# Nanobody variants against coenzyme PQQ synthesis protein D

The starting design is a nanobody (VHH) modelled against coenzyme PQQ synthesis protein D from Actinomycetes, with its CDR3 running alongside a target strand.

Target sequence: MKLRADDLTWREIDSELVVLDLRSSTYLTTNASATFLMKQLAVEKSAAELTDALMNQFAISQTDAERDVRAFVDDLDRRGLLVHS

Starting nanobody: QLQLVESGGGLVQPGGSLRLSCEASGFTFSINAMGWYRQAPGKQRELVAFITNRGSTDYADSVKGRFTISRDNAKNTVYLQMNSLRPEDTAIYYCATHIRKSPGSLEGKLYWGKGTPVTVSS

Backbone model:
């Protein structure tokens, strides 16, 4: 999975990500962990790769990281922000 | 209700300068981020410059060092100073405001002005 390329842009300001969905004229700001995961998705990643990256960056358990990645992916899918291979 | 009125566009020679203005009304300007976007014919609309309510700025790489965004909260106005203009800067320039869905929300909507055309050619 990776972030949609068309009509989507993001800029990091003050350690938060501002995600601009130009297709729907909406925006989202992300916290530190969501910002980190969004940056990982500039290229193709699996859920397992995202889980490992989150664990290493924030020193959280695999169970907590798996739950957080699932919630993050589900939210981005609902917003139409992801492309799946 | 919510209005964004751009002005200052026009025809200019390469190397020239323009200052765009966007006067806002119908919302609380001072608490919302503002942006300048542009769209050339046949191209995707792109972010040019962004300014937070606290004054932090960000720019597209293609305009860094040439364009400056600023805001005057007393006049409900955001500006784009465009220097060293190039033919590739030719586009319709749109002002936008970022309005949160509700107080404290991480989500919001972009509201657009009608645009002001900028043409850079000899």
């Amino acid at each position: 999975m990776k972030l949609r390329a068309d009509d989507l842009t993001w800029r990091e300001i003050d350690s938060e990500l501002v995600v601009l969905d130009l297709r729907s004229s909406t925006y989202l700001t992300t916290n530190a962990s969501a910002t980190f995961l969004m940056k990982q998705l500039a290229v193709e990643k699996s859920a397992a790769e995202l889980t490992d990256a989150l664990m290493n960056q924030f020193a959280i358990s695999q169970t907590d990281a798996e739950r957080d990645v699932r919630a993050f992916v589900d939210d981005l899918d609902r917003r139409g922000l992801l492309v799946h291979s | 209700q919510l209005q964004l009125v751009e002005s200052g566009g026009g025809l200019v020679q390469p190397g020239g300068s323009l200052r765009l203005s966007c006067e806002a009304s119908g919302f609380t300007f001072s608490i919302n981020a503002m942006g300048w976007y542009r769209q050339a014919p046949g191209k995707q609309r792109e972010l040019v410059a962004f300014i937070t309510n606290r004054g932090s700025t960000d720019y597209a790489d293609s305009v860094k060092g040439r364009f400056t965004i600023s805001r005057d909260n007393a006049k409900n106005t955001v500006y784009l100073q465009m220097n060293s203009l190039r033919p590739e800067d030719t586009a319709i320039y749109y002002c936008a405001t970022h309005i949160r869905k509700s107080p404290g929300s991480l989500e919001g909507k972009l509201y657009w002005g009608k645009g002001t055309p900028v043409t850079v050619s000899s």

Residues are numbered sequentially along each chain, without an antibody scheme. In CDR3, Leu106, Gly108 and Leu110 form main-chain hydrogen bonds with target Thr29, Tyr27 and Ser25, respectively. Binder His98 rests against target Tyr27, and binder Glu107 forms a salt bridge with target Arg79. CDR2 meets target Arg11, Ile13 and Asp14, while framework residues Tyr37, Leu47 and Trp112 cover target Leu20 and Leu22.

All structures and binding effects here are computed, and none has been tested by experiment. Each design makes one binder mutation in the parent, meaning the best design up to that point.

## 1. Gly108Phe

Gly108Phe is predicted to be severely damaging. In the parent, this CDR3 glycine pairs with the backbone of target Tyr27, whereas the mutant cannot be placed reliably on the target. A bulky ring may keep the two backbones from approaching closely.

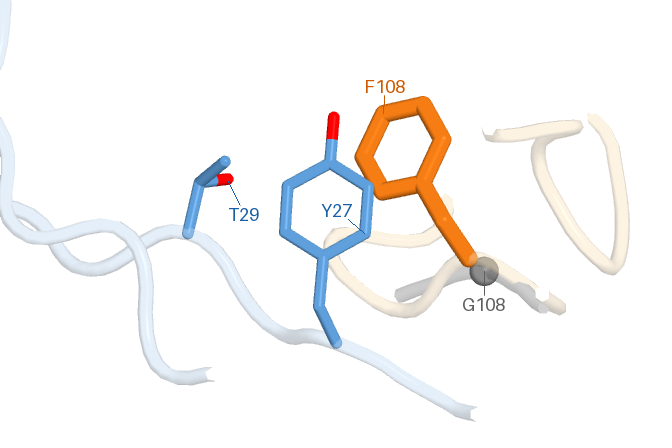
Gly108Phe beside target Tyr27 and Thr29, with the old side chain in gray, the new one in orange and target residues in blue. Each close-up shows one of several predicted models, with close polar atoms joined by dashes; the text goes by what most predictions agree on, which may be fewer bonds.

## 2. Leu110Gln

With Leu110Gln, computed binding goes down sharply. The CDR3 leucine lies against target Leu20, Ser25 and Thr26, but glutamine leaves the binding mode uncertain. A polar amide is probably a poor substitute for hydrocarbon in this partly nonpolar site.

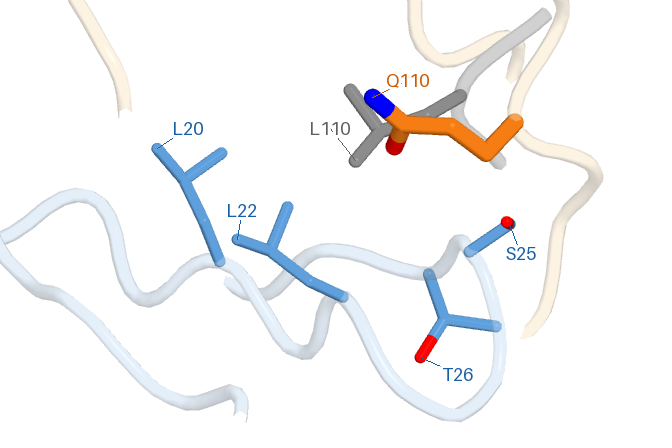
Leu110Gln, overlaid on the parent's pose, with target Leu20, Leu22, Ser25 and Thr26.

## 3. Arg100Tyr

The Arg100Tyr design is expected to be a much weaker binder. The CDR3 arginine only grazes target Tyr27 and Thr29, yet no dependable complex emerges with tyrosine. Such light contacts do not explain the loss, which might involve the shape of the loop.

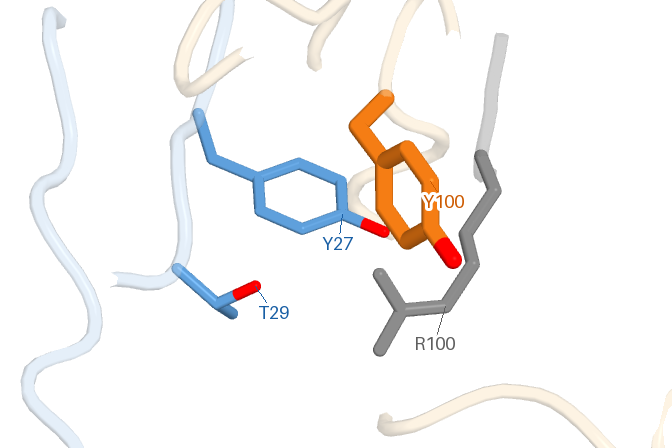
Arg100Tyr, superimposed on the parent's pose, near target Tyr27 and Thr29.

## 4. Leu106His

Leu106His is expected to enhance affinity, and this design becomes the parent. Both residues pair with the main chain of target Thr29. Leucine makes a further hydrogen bond to that threonine through its backbone, while histidine can use its side chain. A polar ring plausibly suits this hydroxyl-bearing neighbour better.

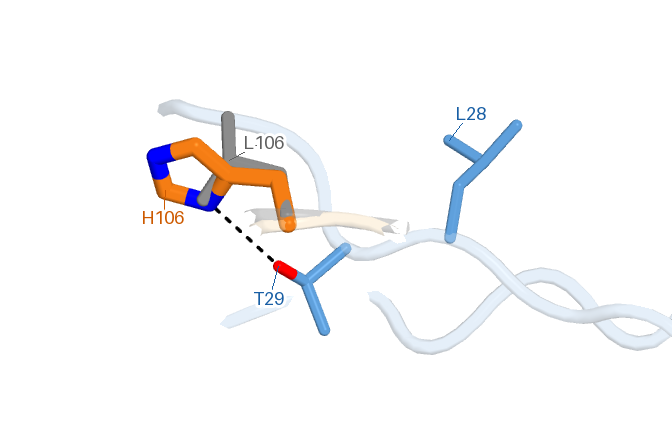
Leu106His with target Leu28 and Thr29.

## 5. Gly108Asp

The modelled interaction gets far weaker with Gly108Asp. The glycine's backbone pairing with target Tyr27 gives way to a complex with no well-defined arrangement. Aspartate is smaller than phenylalanine and charged, so their shared outcome suggests a problem of space or backbone geometry.

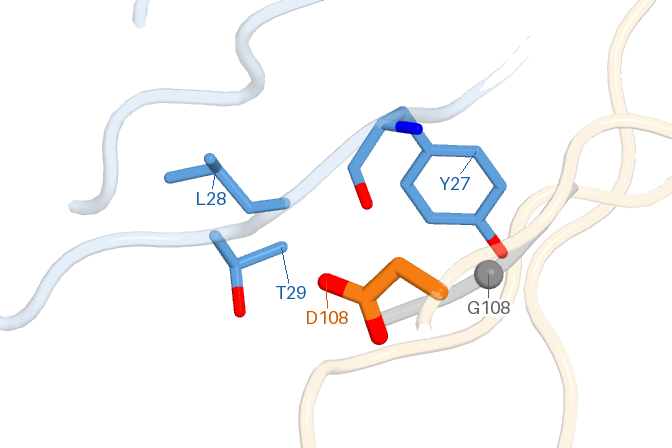
Gly108Asp with target Tyr27, Leu28 and Thr29.

## 6. Tyr59Gln

Tyr59Gln is predicted to be tolerated, with no clear benefit, so the parent stays. The CDR2 tyrosine only brushes target Arg11 in the parent, and glutamine bonds to it through the backbone, which needs no particular side chain. Binder Thr52 and Ser56 also replace Asp58 against target Ile13, to little net effect.

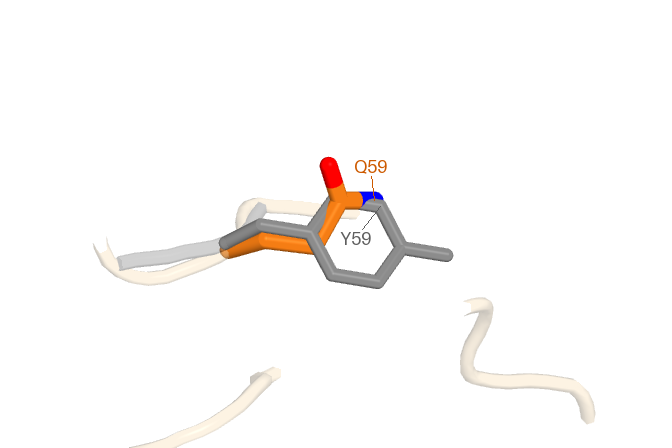
Tyr59Gln, with no target residue near enough to be drawn.

## 7. Gly108Ala

Gly108Ala is expected to reduce affinity greatly. Where glycine bonds to the main chain of target Tyr27, alanine yields no trustworthy placement of the binder. Even a methyl group appears to be too much here.

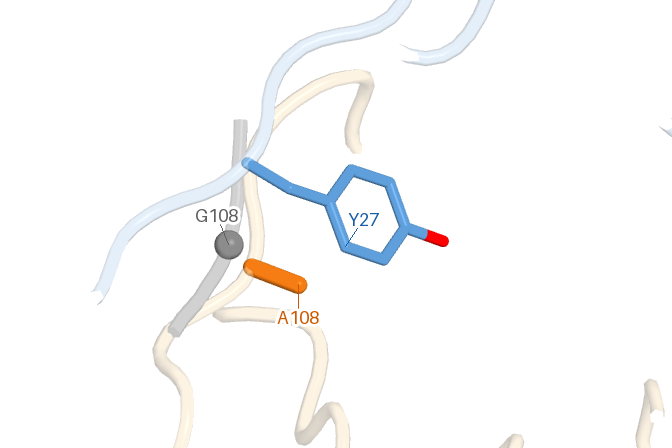
Gly108Ala next to target Tyr27.

## 8. His106Gly

Computed binding goes down with His106Gly, and histidine is retained. Glycine preserves the main-chain pairing with target Thr29 but has no side chain to offer it. The backbone hydrogen bond from binder Arg100 to target Tyr27 also disappears, perhaps because CDR3 becomes more flexible.

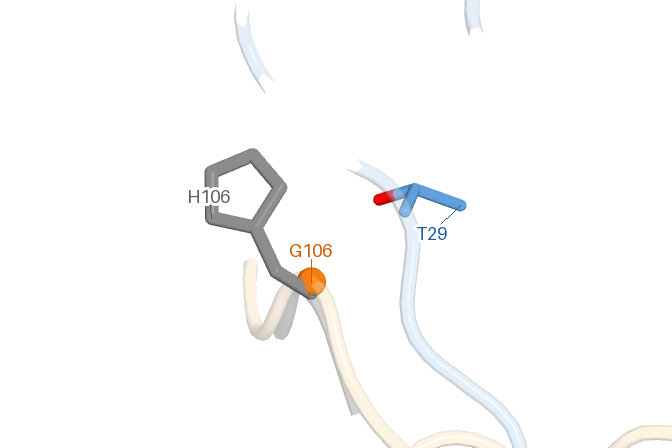
His106Gly next to target Thr29.

## 9. Leu110Ile

The Leu110Ile design is expected to be a much stronger binder and becomes the parent, carrying His106 with it. The backbone bond to target Ser25 persists, while packing shifts from target Leu20 and Ser25 to Ser25, Thr26 and Tyr27. Isoleucine is still hydrophobic, but it branches at the β-carbon and favors an extended backbone, which may steady the strand pairing.

Binder Thr52 and Ser56 also take over from Asp58 against target Ile13. The same exchange accompanies Tyr59Gln without benefit, so it is unlikely to be the main cause.

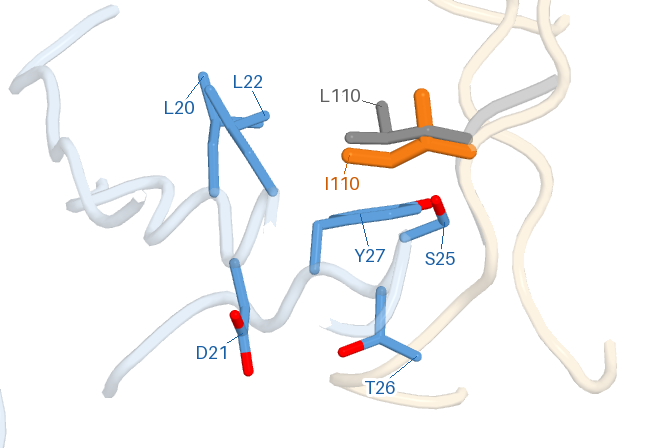
Leu110Ile among target Leu20, Asp21, Leu22, Ser25, Thr26 and Tyr27.

## 10. Gly108Thr

Gly108Thr is predicted to be highly damaging. The parent's glycine pairs with target Tyr27, but the threonine variant has no credible docked position. Threonine is β-branched and generally suits strands, yet that preference apparently cannot compensate for adding a side chain here.

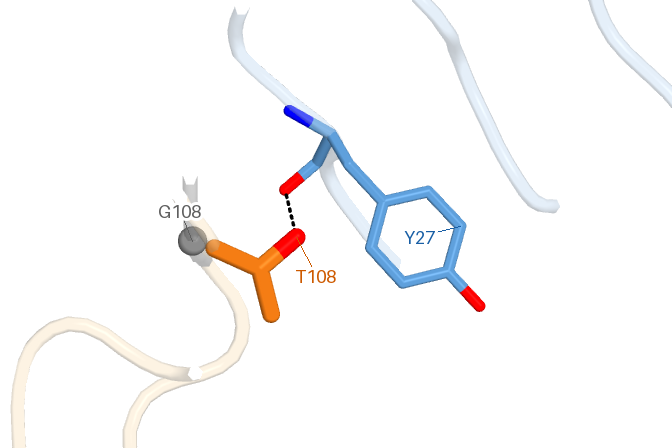
Gly108Thr beside target Tyr27.

## 11. Gly108Asn

With Gly108Asn, the modelled interaction gets much weaker. The binder's position becomes uncertain, and with it the backbone bond to target Tyr27. Asparagine can often adopt backbone angles typical of glycine, so this result leans toward crowding as the explanation, without proving it.

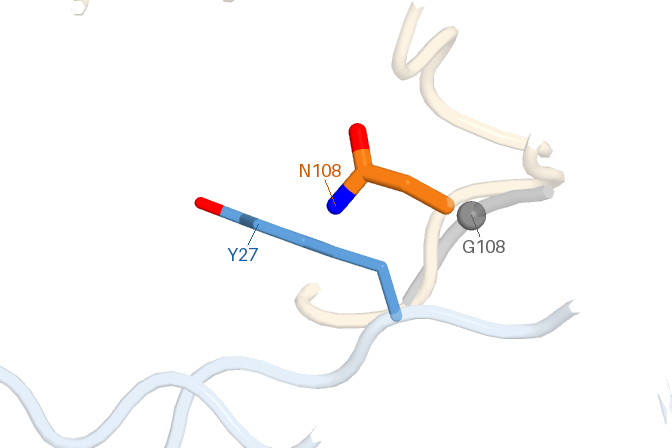
Gly108Asn beside target Tyr27.

## 12. Phe50Leu

Phe50Leu leaves computed binding about the same and is not carried forward. Either side chain at this CDR2 position sits against target Ile13. The contact seems to be ordinary hydrophobic packing, for which an aromatic ring is unnecessary.

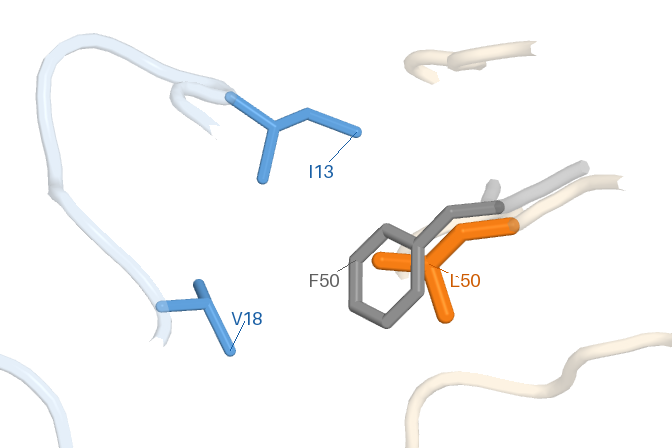
Phe50Leu with target Ile13 and Val18.

## 13. Lys109Tyr

Lys109Tyr is predicted to be tolerated but brings no advantage, leaving the parent unchanged. The CDR3 lysine skims target Ser25, Thr26 and Tyr27, while tyrosine settles against Thr26. Binder Asp58 also replaces Thr52 and Ser56 at target Ile13. Closer local contact need not improve the interface as a whole.

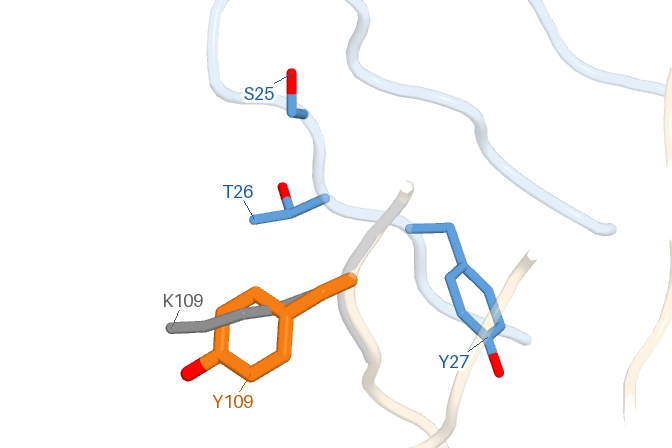
Lys109Tyr with target Ser25, Thr26 and Tyr27.

## 14. Lys109Val

The modelled interaction is essentially unchanged by Lys109Val, so lysine stays. Valine makes the same glancing contacts with target Ser25, Thr26 and Tyr27, and the contacts at target Ile13 shift as they do with Lys109Tyr. Charged, aromatic and branched residues fare alike, suggesting that this side chain contributes little.

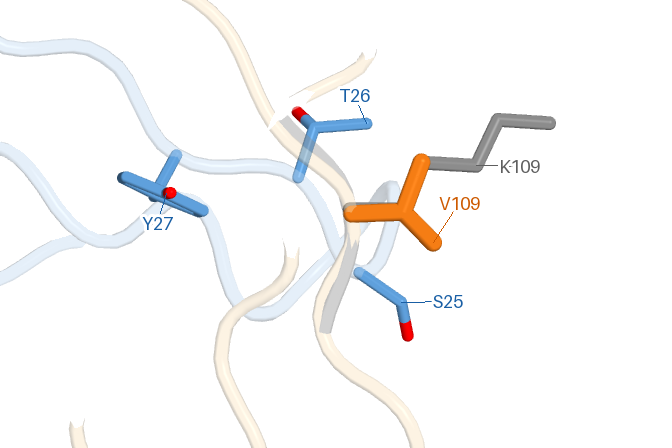
Lys109Val with target Ser25, Thr26 and Tyr27.

## 15. His98Arg

His98Arg is expected to reduce affinity substantially and is not kept. The CDR3 histidine lies against target Tyr27, and the longer arginine also reaches target Val18. This may push a positive charge into nonpolar surroundings.

Other contacts rearrange as well. Binder Gln44 trades its hydrogen bond to target Asp6 for one to the backbone of target Leu8, and binder Tyr37 loses contact with target Leu22. The binder may be shifting to accommodate the arginine.

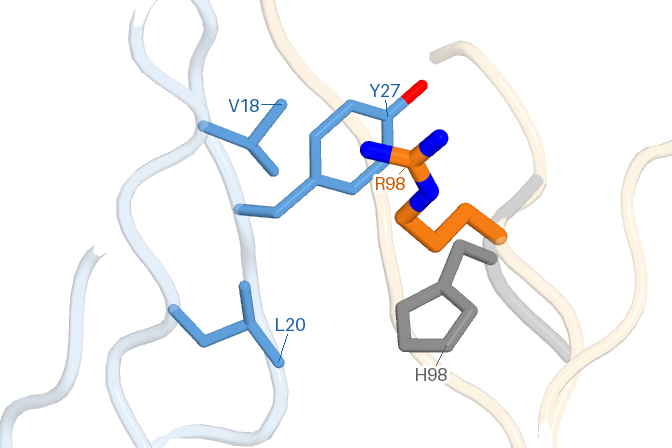
His98Arg with target Val18, Leu20 and Tyr27.

## 16. Lys101Pro

The Lys101Pro design is expected to be a weaker binder, and the parent stands. The CDR3 lysine has no consistent target contact, and proline only just reaches target Tyr27. The backbone hydrogen bond to that tyrosine moves from binder Arg100 to Ile99, and binder Glu107 gains contact with target Thr26. Proline's constrained backbone may bend the loop into a less suitable shape.

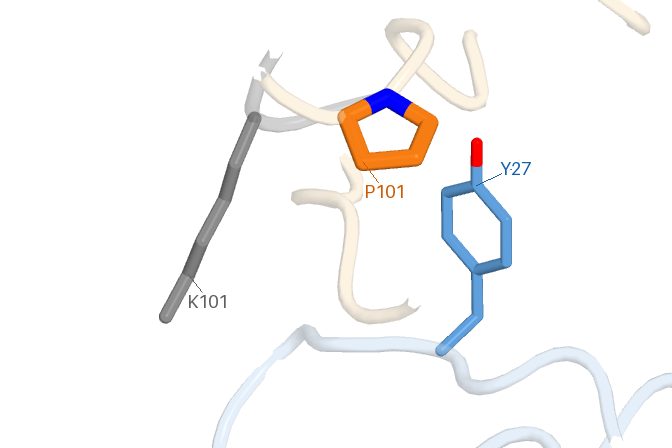
Lys101Pro near target Tyr27.

## The best design

The best design of the series is Leu106His + Leu110Ile. It is expected to be a much stronger binder than the starting nanobody, although its interface is predicted with only moderate confidence.

Final nanobody: QLQLVESGGGLVQPGGSLRLSCEASGFTFSINAMGWYRQAPGKQRELVAFITNRGSTDYADSVKGRFTISRDNAKNTVYLQMNSLRPEDTAIYYCATHIRKSPGSHEGKIYWGKGTPVTVSS

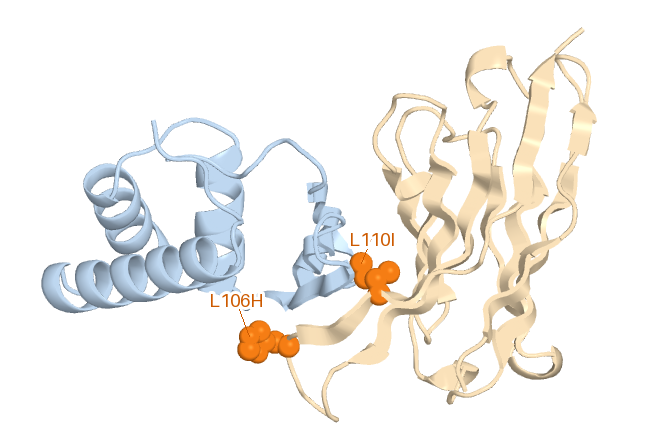
The whole final complex, with the target in pale blue, the binder in pale orange and the side chains of Leu106His + Leu110Ile as orange spheres.

## What this target wants from a binder

The predictions favor a CDR3 that pairs its backbone with target Ser25, Tyr27 and Thr29. Glycine is strongly preferred at binder position 108, over even alanine. Position 110 does best with hydrophobic, β-branched isoleucine. Position 106 favors histidine over leucine or glycine, though its side-chain bond to target Thr29 does not appear in every model.

Around this strand, the models place binder Tyr37, Leu47 and Trp112 over target Leu20 and Leu22, and pair acidic binder Asp58 and Glu107 with target Arg11 and Arg79. These positions are not varied, so their importance is inferred from contacts alone. Binder position 50 accepts phenylalanine or leucine against target Ile13, and positions 59 and 109 tolerate the replacements tried.

The predictions argue against a side chain at binder position 108, a polar amide at 110 and arginine in place of His98. They also disfavor tyrosine at 100 and proline at 101, where the original residues make little direct contact but may help to shape CDR3.